Interviewer: The target is thioredoxin from a flowering plant (Mesangiospermae).

Target sequence: MLVEVRMMGVLVSSPTTLVGQDLSMVVDFTASWCPPCRLIAPFLAELAKKLPQVIFVKVDVDELKQVASDWAIEAMPTFKFLREGKIIDTVVGAKKEELEATIAKHVSTA

Starting minibinder sequence: DKAEELKKKASLLKKRAEELKKKHPKYAKLLERMIKNIEDIIKEKDEKKMKIRLIGLTLYFKAIEYLVKNQ

Predicted structure:
């Protein structure tokens, strides 16, 4: 099975920090039928604009069922925080304040 | 069985990362670090850890590949 990742296209024209850098990545496990996922989407888009050093990736659980299963995604949205491909944190649910705090926690300590 | 399959997938990802590094020498340090992390997965004995790490590195590689190609 091919693993496909839907990119949110969230990097707004400023990836000058890629060279020699370990970027924090936020993976949004989402589904088209998920109302909380749609509600938080504009907030995520604004975060992506404000934080060009953070990679935002969207994974549709219906398109990448095996990935969602392997990472035990049971509720949508679920946000997995990665550094160098390793899961370092998780936020379950459309919790804007918790999501923002968790992002700040890992970006600041880098 | 599953561990061998995961090692094959990790080796393929490593090959893709090496090819991307060759085409984009500006990002060599980033891609070399990613390649080292993939090599560490190949050495991992715990199948569950291998799978979780491989998925994470695959997502990371795809994101970097997209960003590098769209600059």
């Amino acid at each position: 099975m091919l693993v496909e990742v839907r990119m949110m296209g969230v990097l707004v024209s400023s990836p000058t920090t890629l060279v020699g850098q370990d970027l924090s990545m936020v993976v949004d496990f989402t589904a088209s039928w998920c109302p909380p996922c749609r509600l938080i989407a504009p907030f995520l888009a604004e975060l992506a604009k404000k934080l060009p050093q953070v990679i935002f990736v969207k994974v549709d659980v219906d398109e990448l069922k095996q990935v969602a299963s392997d990472w035990a995604i049971e509720a949508m949205p679920t946000f997995k925080f990665l550094r160098e491909g390793k899961i370092i944190d998780t936020v379950v649910g459309a919790k804007k304040e918790e999501l923002e705090a968790t992002i700040a926690k890992h970006v600041s300590t880098a | 069985d599953k561990a061998e399959e995961l090692k094959k997938k990790a080796s393929l990802l490593k090959k893709r990362a090496e090819e991307l590094k060759k085409k984009h020498p500006k990002y060599a340090k980033l891609l070399e670090r990613m390649i080292k992390n993939i090599e560490d997965i190949i050495k991992e004995k715990d199948e569950k850890k291998m799978k979780i790490r491989l998925i994470g590195l695959t997502l990371y590689f795809k994101a970097i590949e997209y960003l590098v190609k769209n600059q």

Designer: All structures and outcomes here are computed predictions, and none has been checked by experiment.

Interviewer: The first trial makes R53D and K62V in the binder's third helix. What happens?

Designer: Arg53 grazes target Gly85 and Lys86, and Lys62 rests on target Val5. The pair gives a predicted gain and becomes the baseline. Asp53 only brushes Gly85, while Val62 stays on Val5. Valine probably suits that nonpolar neighbour, and removing a positive charge near Lys86 may also help.

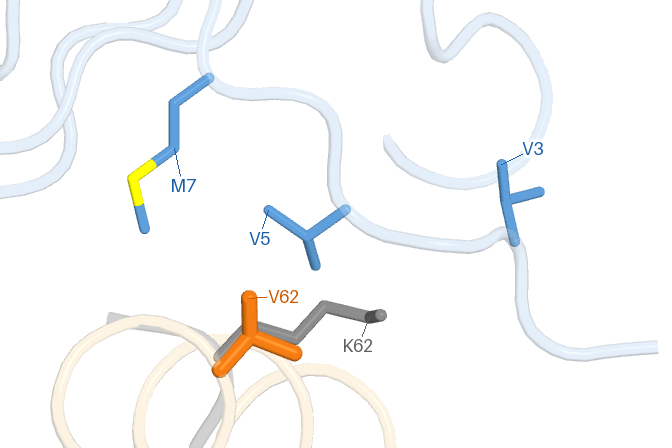
K62V beside target Val3, Val5 and Met7, with the old side chain gray, the new one orange and target residues blue. Only one of the repeated predictions is pictured each time, with dashes for its possible hydrogen bonds; a bond that most other predictions lack is treated as absent in the text.

Interviewer: What about K51A with I55L, in the same helix?

Designer: Lys51 meets target Asp70, and binder Ile55 sits against target Val67, Asp70 and Trp71. Computed binding goes down sharply. Ala51 makes no lasting contact, and Leu55 keeps Val67 and Trp71 but leaves Asp70. Letting go of that acidic residue is a likely cause.

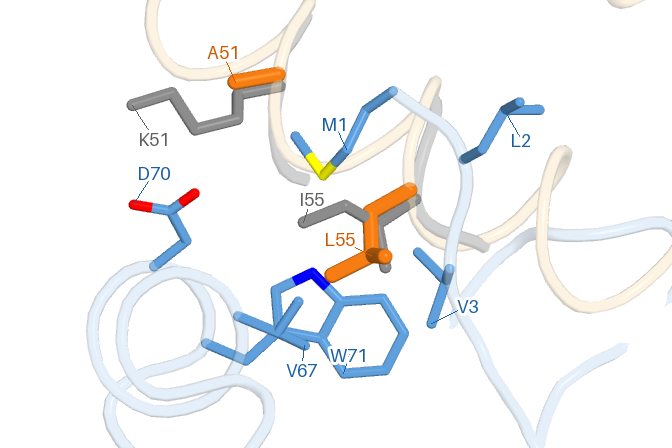
I55L and K51A with target Val67, Asp70 and Trp71.

Interviewer: How do R33V and Y60E fare?

Designer: Arg33, in helix 2, forms salt bridges with target Asp22 and Glu84. Tyr60, in helix 3, lies against target Met25, Glu84 and Gly85. The result is a predicted loss. The binder shifts, Val33 touches Glu84, and Glu60 hydrogen-bonds to target Ser24 and the Gly85 backbone. Those bonds probably cannot repay the lost salt bridges and an added negative charge beside Glu84.

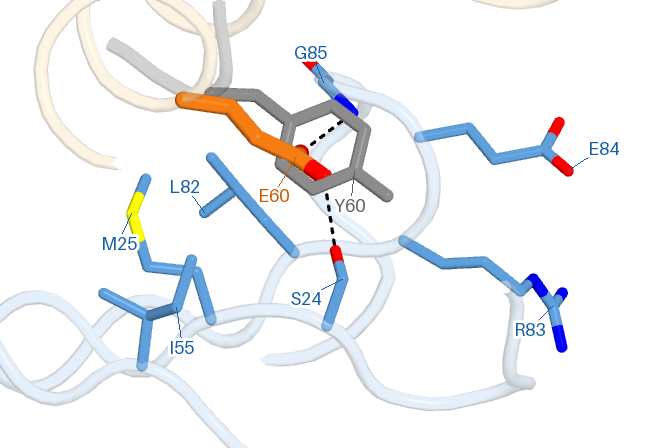
Y60E with target Ser24, Met25, Glu84 and Gly85.

Interviewer: And K26R with I55K?

Designer: Loop residue Lys26 has no stable partner, while binder Ile55 contacts target Val67, Asp70 and Trp71. These edits are predicted to weaken binding. Arg26 skims target Val19, Lys55 keeps only Asp70, and binder Lys51 and Ile52 lose Asp70 and Trp71, respectively. As with leucine, the replacement seems unable to reproduce isoleucine's fit across this target helix.

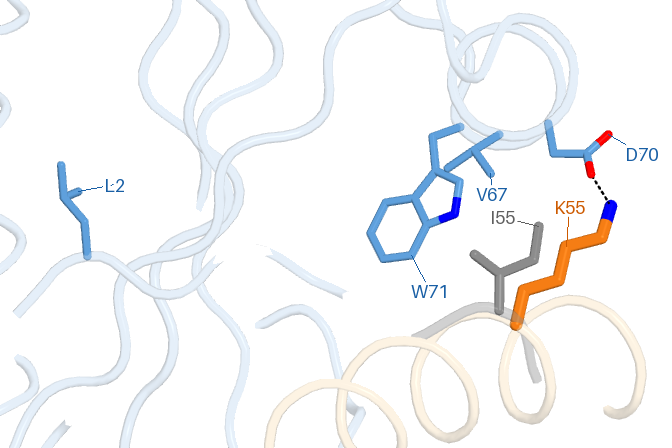
I55K with target Val67, Asp70 and Trp71.

Interviewer: What do Y27H and L59Y do?

Designer: Tyr27, in the binder's loop, touches target Leu18 and Val19, and Leu59, in helix 3, touches target Trp71. There is a large predicted loss. His27 keeps only Val19. Tyr59 trades Trp71 for target Met25, Val57, Val59 and Val67, and binder Ile52 loses its backbone hydrogen bond to Trp71. A bulky ring with a hydroxyl may sit poorly among these nonpolar residues.

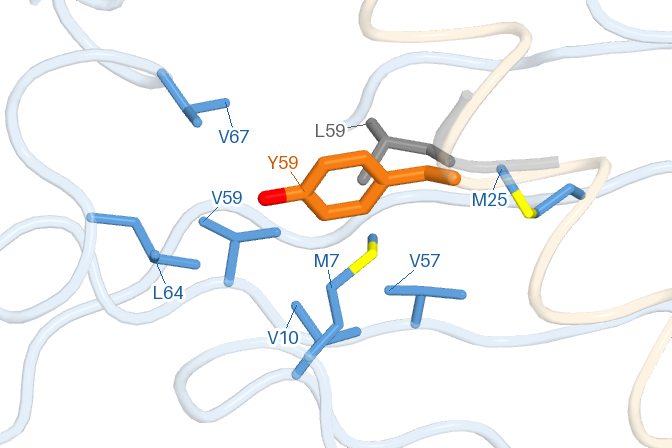
L59Y with target Met25, Val57, Val59 and Val67.

Interviewer: What follows from L59N and L67A?

Designer: Leu59 leans on target Trp71, and Leu67, late in helix 3, on target Ser14, Pro15 and Ile55. Computed binding goes far down. The binder cannot be placed reliably, so its new contacts are unknown. Making one leucine polar and truncating the other presumably removes too much hydrophobic surface.

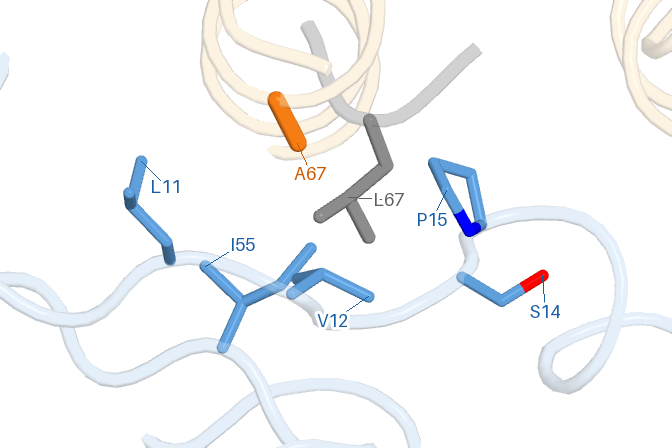
L67A with target Ser14, Pro15 and Ile55.

Interviewer: How about N37T in helix 2 and T58N in helix 3?

Designer: Asn37 lightly touches target Glu84, as Thr58 does target Leu2. This pair brings a predicted loss. Thr37 hydrogen-bonds to the Glu84 backbone and meets target Lys86, while Asn58 grazes target Val3. The binder moves, and its Leu67 leaves target Ile55, which may outweigh the added contacts.

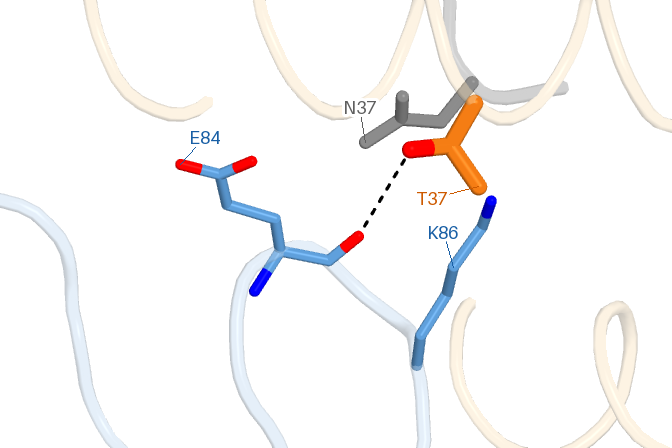
N37T with target Glu84 and Lys86.

Interviewer: What happens with I52V and L59I?

Designer: Both original residues, in helix 3, press against target Trp71, and Ile52 adds a backbone hydrogen bond to it. Computed binding goes down. Val52 and Ile59 preserve all those interactions, so the contacts do not explain the result. Exact side-chain shape may matter here.

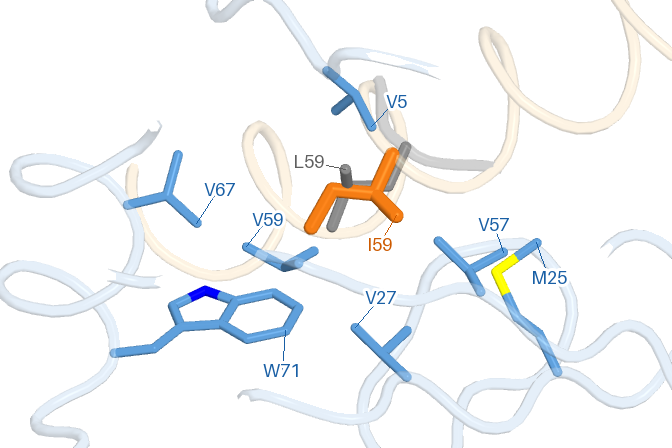
L59I with target Val5, Val27 and Trp71.

Interviewer: And L54I together with L59F?

Designer: Leu54, also in helix 3, has no regular target contact, and Leu59 has Trp71. The edits are predicted to weaken binding greatly. Ile54 remains unengaged, while Phe59 reaches target Val5, Val27, Val57, Val59, Val67 and Trp71. Touching more residues need not mean fitting better: like tyrosine, phenylalanine may be too bulky here.

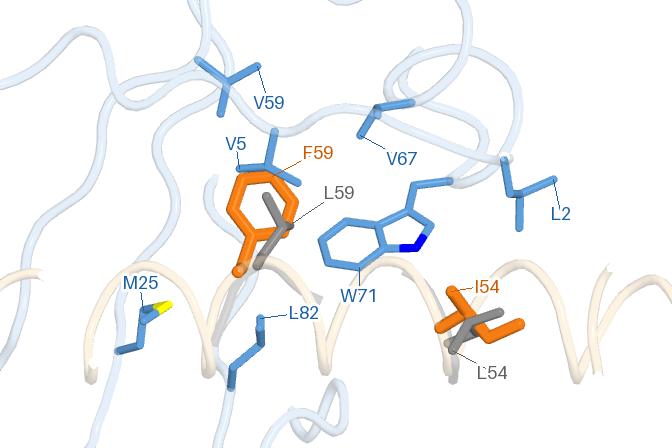
L59F and L54I with target Val5, Val59, Val67 and Trp71.

Interviewer: Where do L30Y and D53Q lead?

Designer: Leu30, in helix 2, holds no steady contact, and Asp53 brushes target Gly85. They lead to a predicted loss. Tyr30 lies against target Leu18 and Leu23 and hydrogen-bonds to the backbone of target Gly20, but binder Tyr27 loses target Val19. Gln53 still brushes Gly85. The ring may disturb the neighbouring loop, or the negative charge at 53 may be useful.

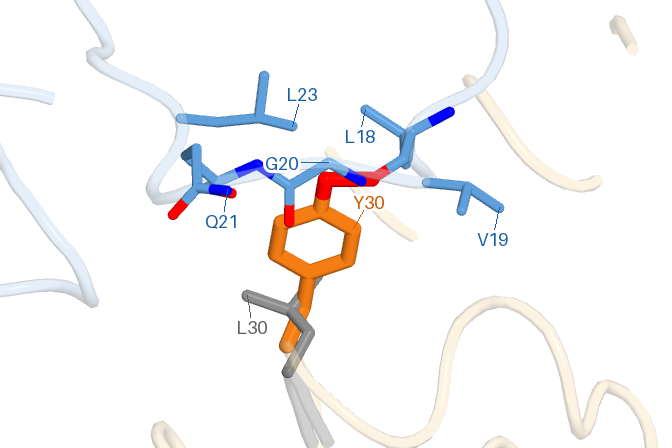
L30Y with target Leu18, Gly20 and Leu23.

Interviewer: What comes of N37Y and V62Y?

Designer: Asn37 just reaches target Glu84, and Val62 sits on target Val5. The predicted loss is large. Tyr37 settles against target Gly85 and Lys86, but Tyr62 gives up Val5 and merely skims target Leu2, Val3 and Met7. A compact side chain probably fits position 62 better.

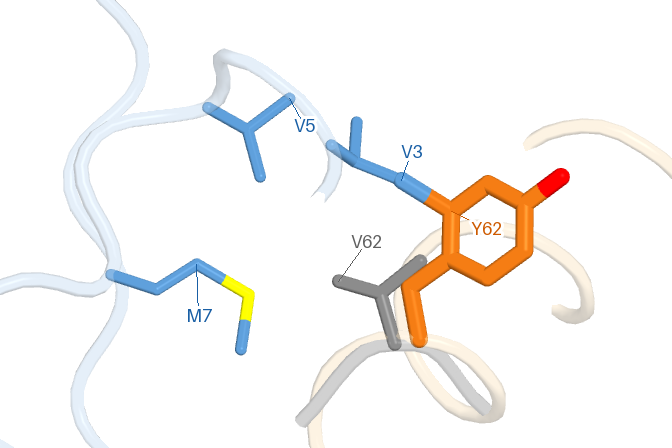
V62Y with target Val3, Val5 and Met7.

Interviewer: How do Y60L and L67I turn out?

Designer: Tyr60 contacts target Met25, Glu84 and Gly85, and Leu67 contacts target Ser14, Pro15 and Ile55. Computed binding goes up, and both edits join the baseline. Leu60 now meets target Leu23, Met25 and Glu84, while Ile67 meets target Val10 and Ile55. Each finds a new aliphatic partner, which suggests better hydrophobic packing, though neither edit can take the credit alone.

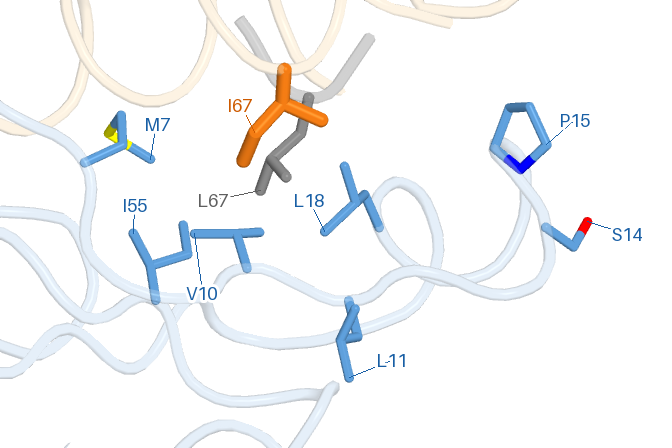
L67I with target Val10, Ser14, Pro15 and Ile55.

Interviewer: What about I52G and Y66D, toward opposite ends of helix 3?

Designer: Ile52 holds target Trp71 through packing and a backbone hydrogen bond, and Tyr66 covers target Met7. The pair is predicted to weaken binding. Gly52 hardly reaches Trp71, and Asp66 has no lasting partner. Both edits remove nonpolar contact, and glycine may also loosen the helix.

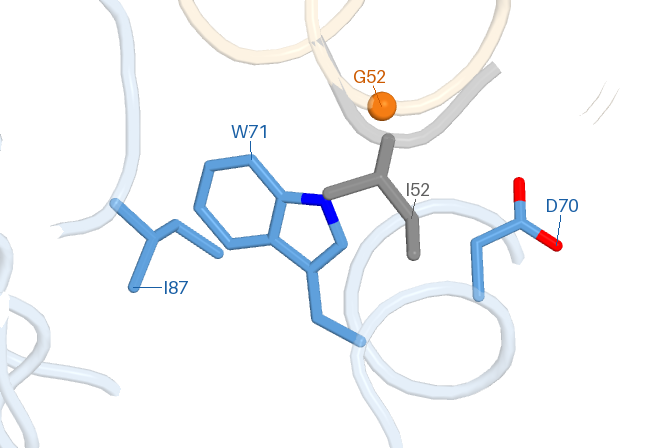
I52G with target Asp70, Trp71 and Ile87.

Interviewer: And L30I with T58W?

Designer: In this baseline Leu30 touches target Leu23, and Thr58 has no consistent contact. Computed binding is essentially unchanged, so neither edit is kept. Ile30 spans target Leu18, Val19 and Leu23, and Trp58 reaches target Val5 and Leu64, but binder Ile67 loses target Val10. These changes may offset each other.

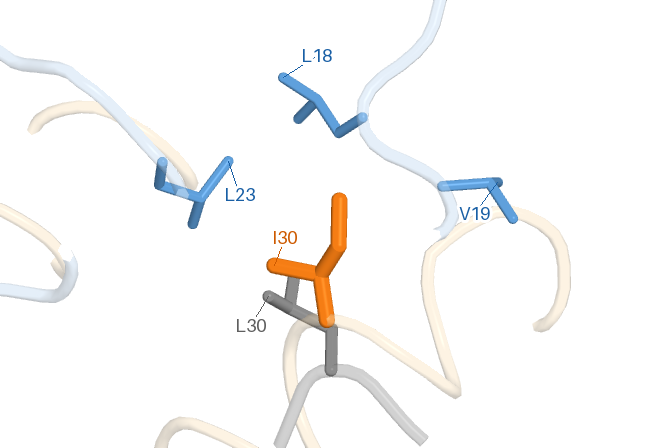
L30I with target Leu18, Val19 and Leu23.

Interviewer: What do K7R and R16E do in helix 1?

Designer: Lys7 does not steadily touch the target, and Arg16 grazes target Leu2. They are predicted to strengthen binding, and both enter the baseline. Arg7 remains without a partner, while Glu16 rests on Leu2 and forms a salt bridge with target Arg6. Binder Thr58 and Phe61 also pick up target Met1 and Leu2, respectively. The charge reversal is a plausible cause, although no trial isolates it.

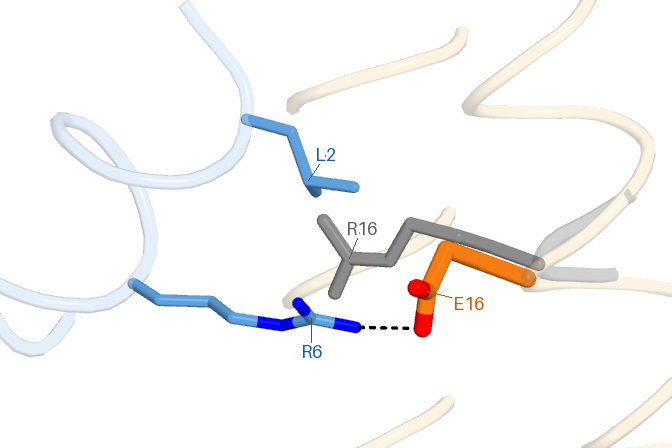
R16E with target Leu2 and Arg6.

Interviewer: How does the binder respond to L30A and R33F?

Designer: Leu30 now contacts target Leu18 and Leu23. Arg33 hydrogen-bonds to the backbone of target Gln21 and forms a salt bridge with target Glu84. Computed binding goes down. Ala30 only brushes Leu23, and Phe33 skims Leu23 and Glu84. Alanine is probably too short, and phenylalanine, like valine earlier, cannot supply arginine's polar interactions.

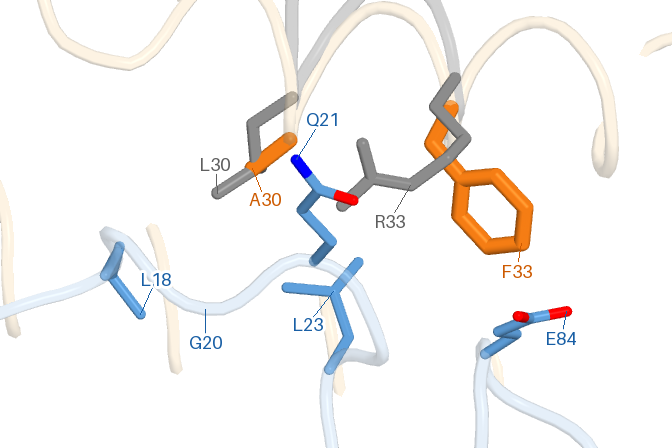
R33F and L30A with target Leu18, Gln21, Leu23 and Glu84.

Interviewer: What about L57Y and I64L in helix 3?

Designer: Both start with faint contacts, Leu57 to target Glu84 and Gly85, and Ile64 to target Leu18 and Leu23. The outcome is a predicted loss. Tyr57 sits more firmly on Glu84 and Gly85, as binder Leu64 does on Leu23, yet binder Tyr27 and Leu30 both lose Leu18. Closer packing here may come at the expense of that target loop.

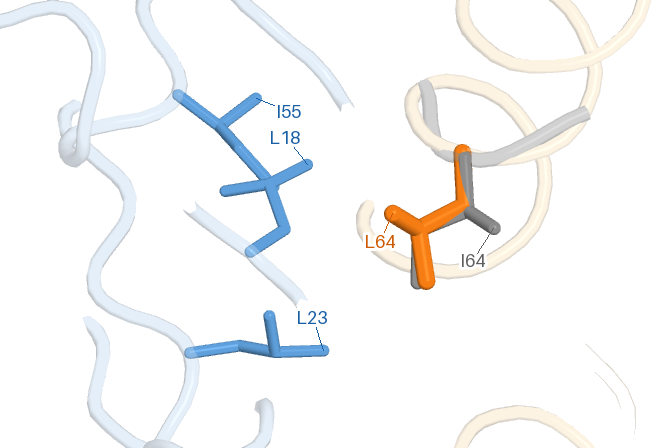
I64L with target Leu18, Leu23 and Ile55.

Interviewer: What happens with L59K and A63R?

Designer: Leu59 lies among target Val5, Val27 and Trp71. Ala63, a helical turn along, lightly touches target Val12, Met25, Ile55 and Val57. Computed binding goes down steeply, and no dependable bound arrangement emerges. This nonpolar surface probably cannot accommodate long, charged side chains, which are costly to bury.

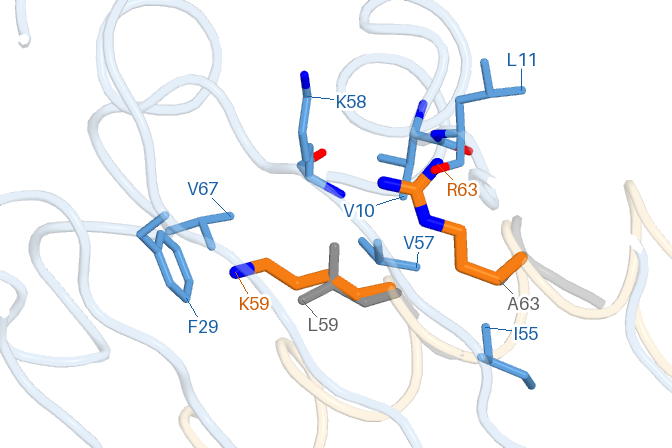
L59K and A63R laid onto the baseline's pose, with target Val10, Ile55, Val57 and Val67.

Interviewer: Which design is best overall?

Designer: The one carrying K7R, R16E, R53D, Y60L, K62V and L67I. It shows a large predicted gain over the start, and its interface is modelled with confidence.

Final sequence: DKAEELRKKASLLKKEAEELKKKHPKYAKLLERMIKNIEDIIKEKDEKKMKIDLIGLTLLFVAIEYIVKNQ

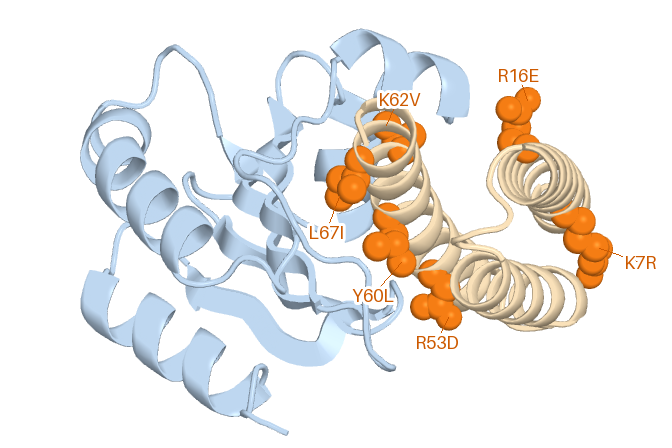
The final complex, with the target pale blue, the binder pale orange and side chains that differ from the start as orange spheres.

Interviewer: What does this target want from a binder?

Designer: The predictions favor a mostly aliphatic face on helix 3, though paired edits make each position's preference an inference. Binder Ile52 and Ile55 meet target Trp71, and Leu59 fits among target Val5, Val27 and Trp71. Every trial replacing Leu59 gives a predicted loss, even with isoleucine. Leucine suits position 60 against target Leu23 and Met25, valine suits 62 against target Val5, and isoleucine suits 67 against target Leu18 and Ile55. Binder Tyr27 and Leu30 help cover that same Leu18.

Around this core, the predictions favor complementary charges: binder Glu16 and Glu65 with target Arg6, binder Arg33 with target Glu84, and binder Lys51 with target Asp70. They disfavor removing the charge at binder positions 33 or 51, adding charge at 55, 59, 60 or 63, placing aromatic rings at 59 or 62, and cutting 30, 52 or 67 down to a tiny side chain. Overall, they favor preserving the fit of the hydrophobic core over simply adding contacts.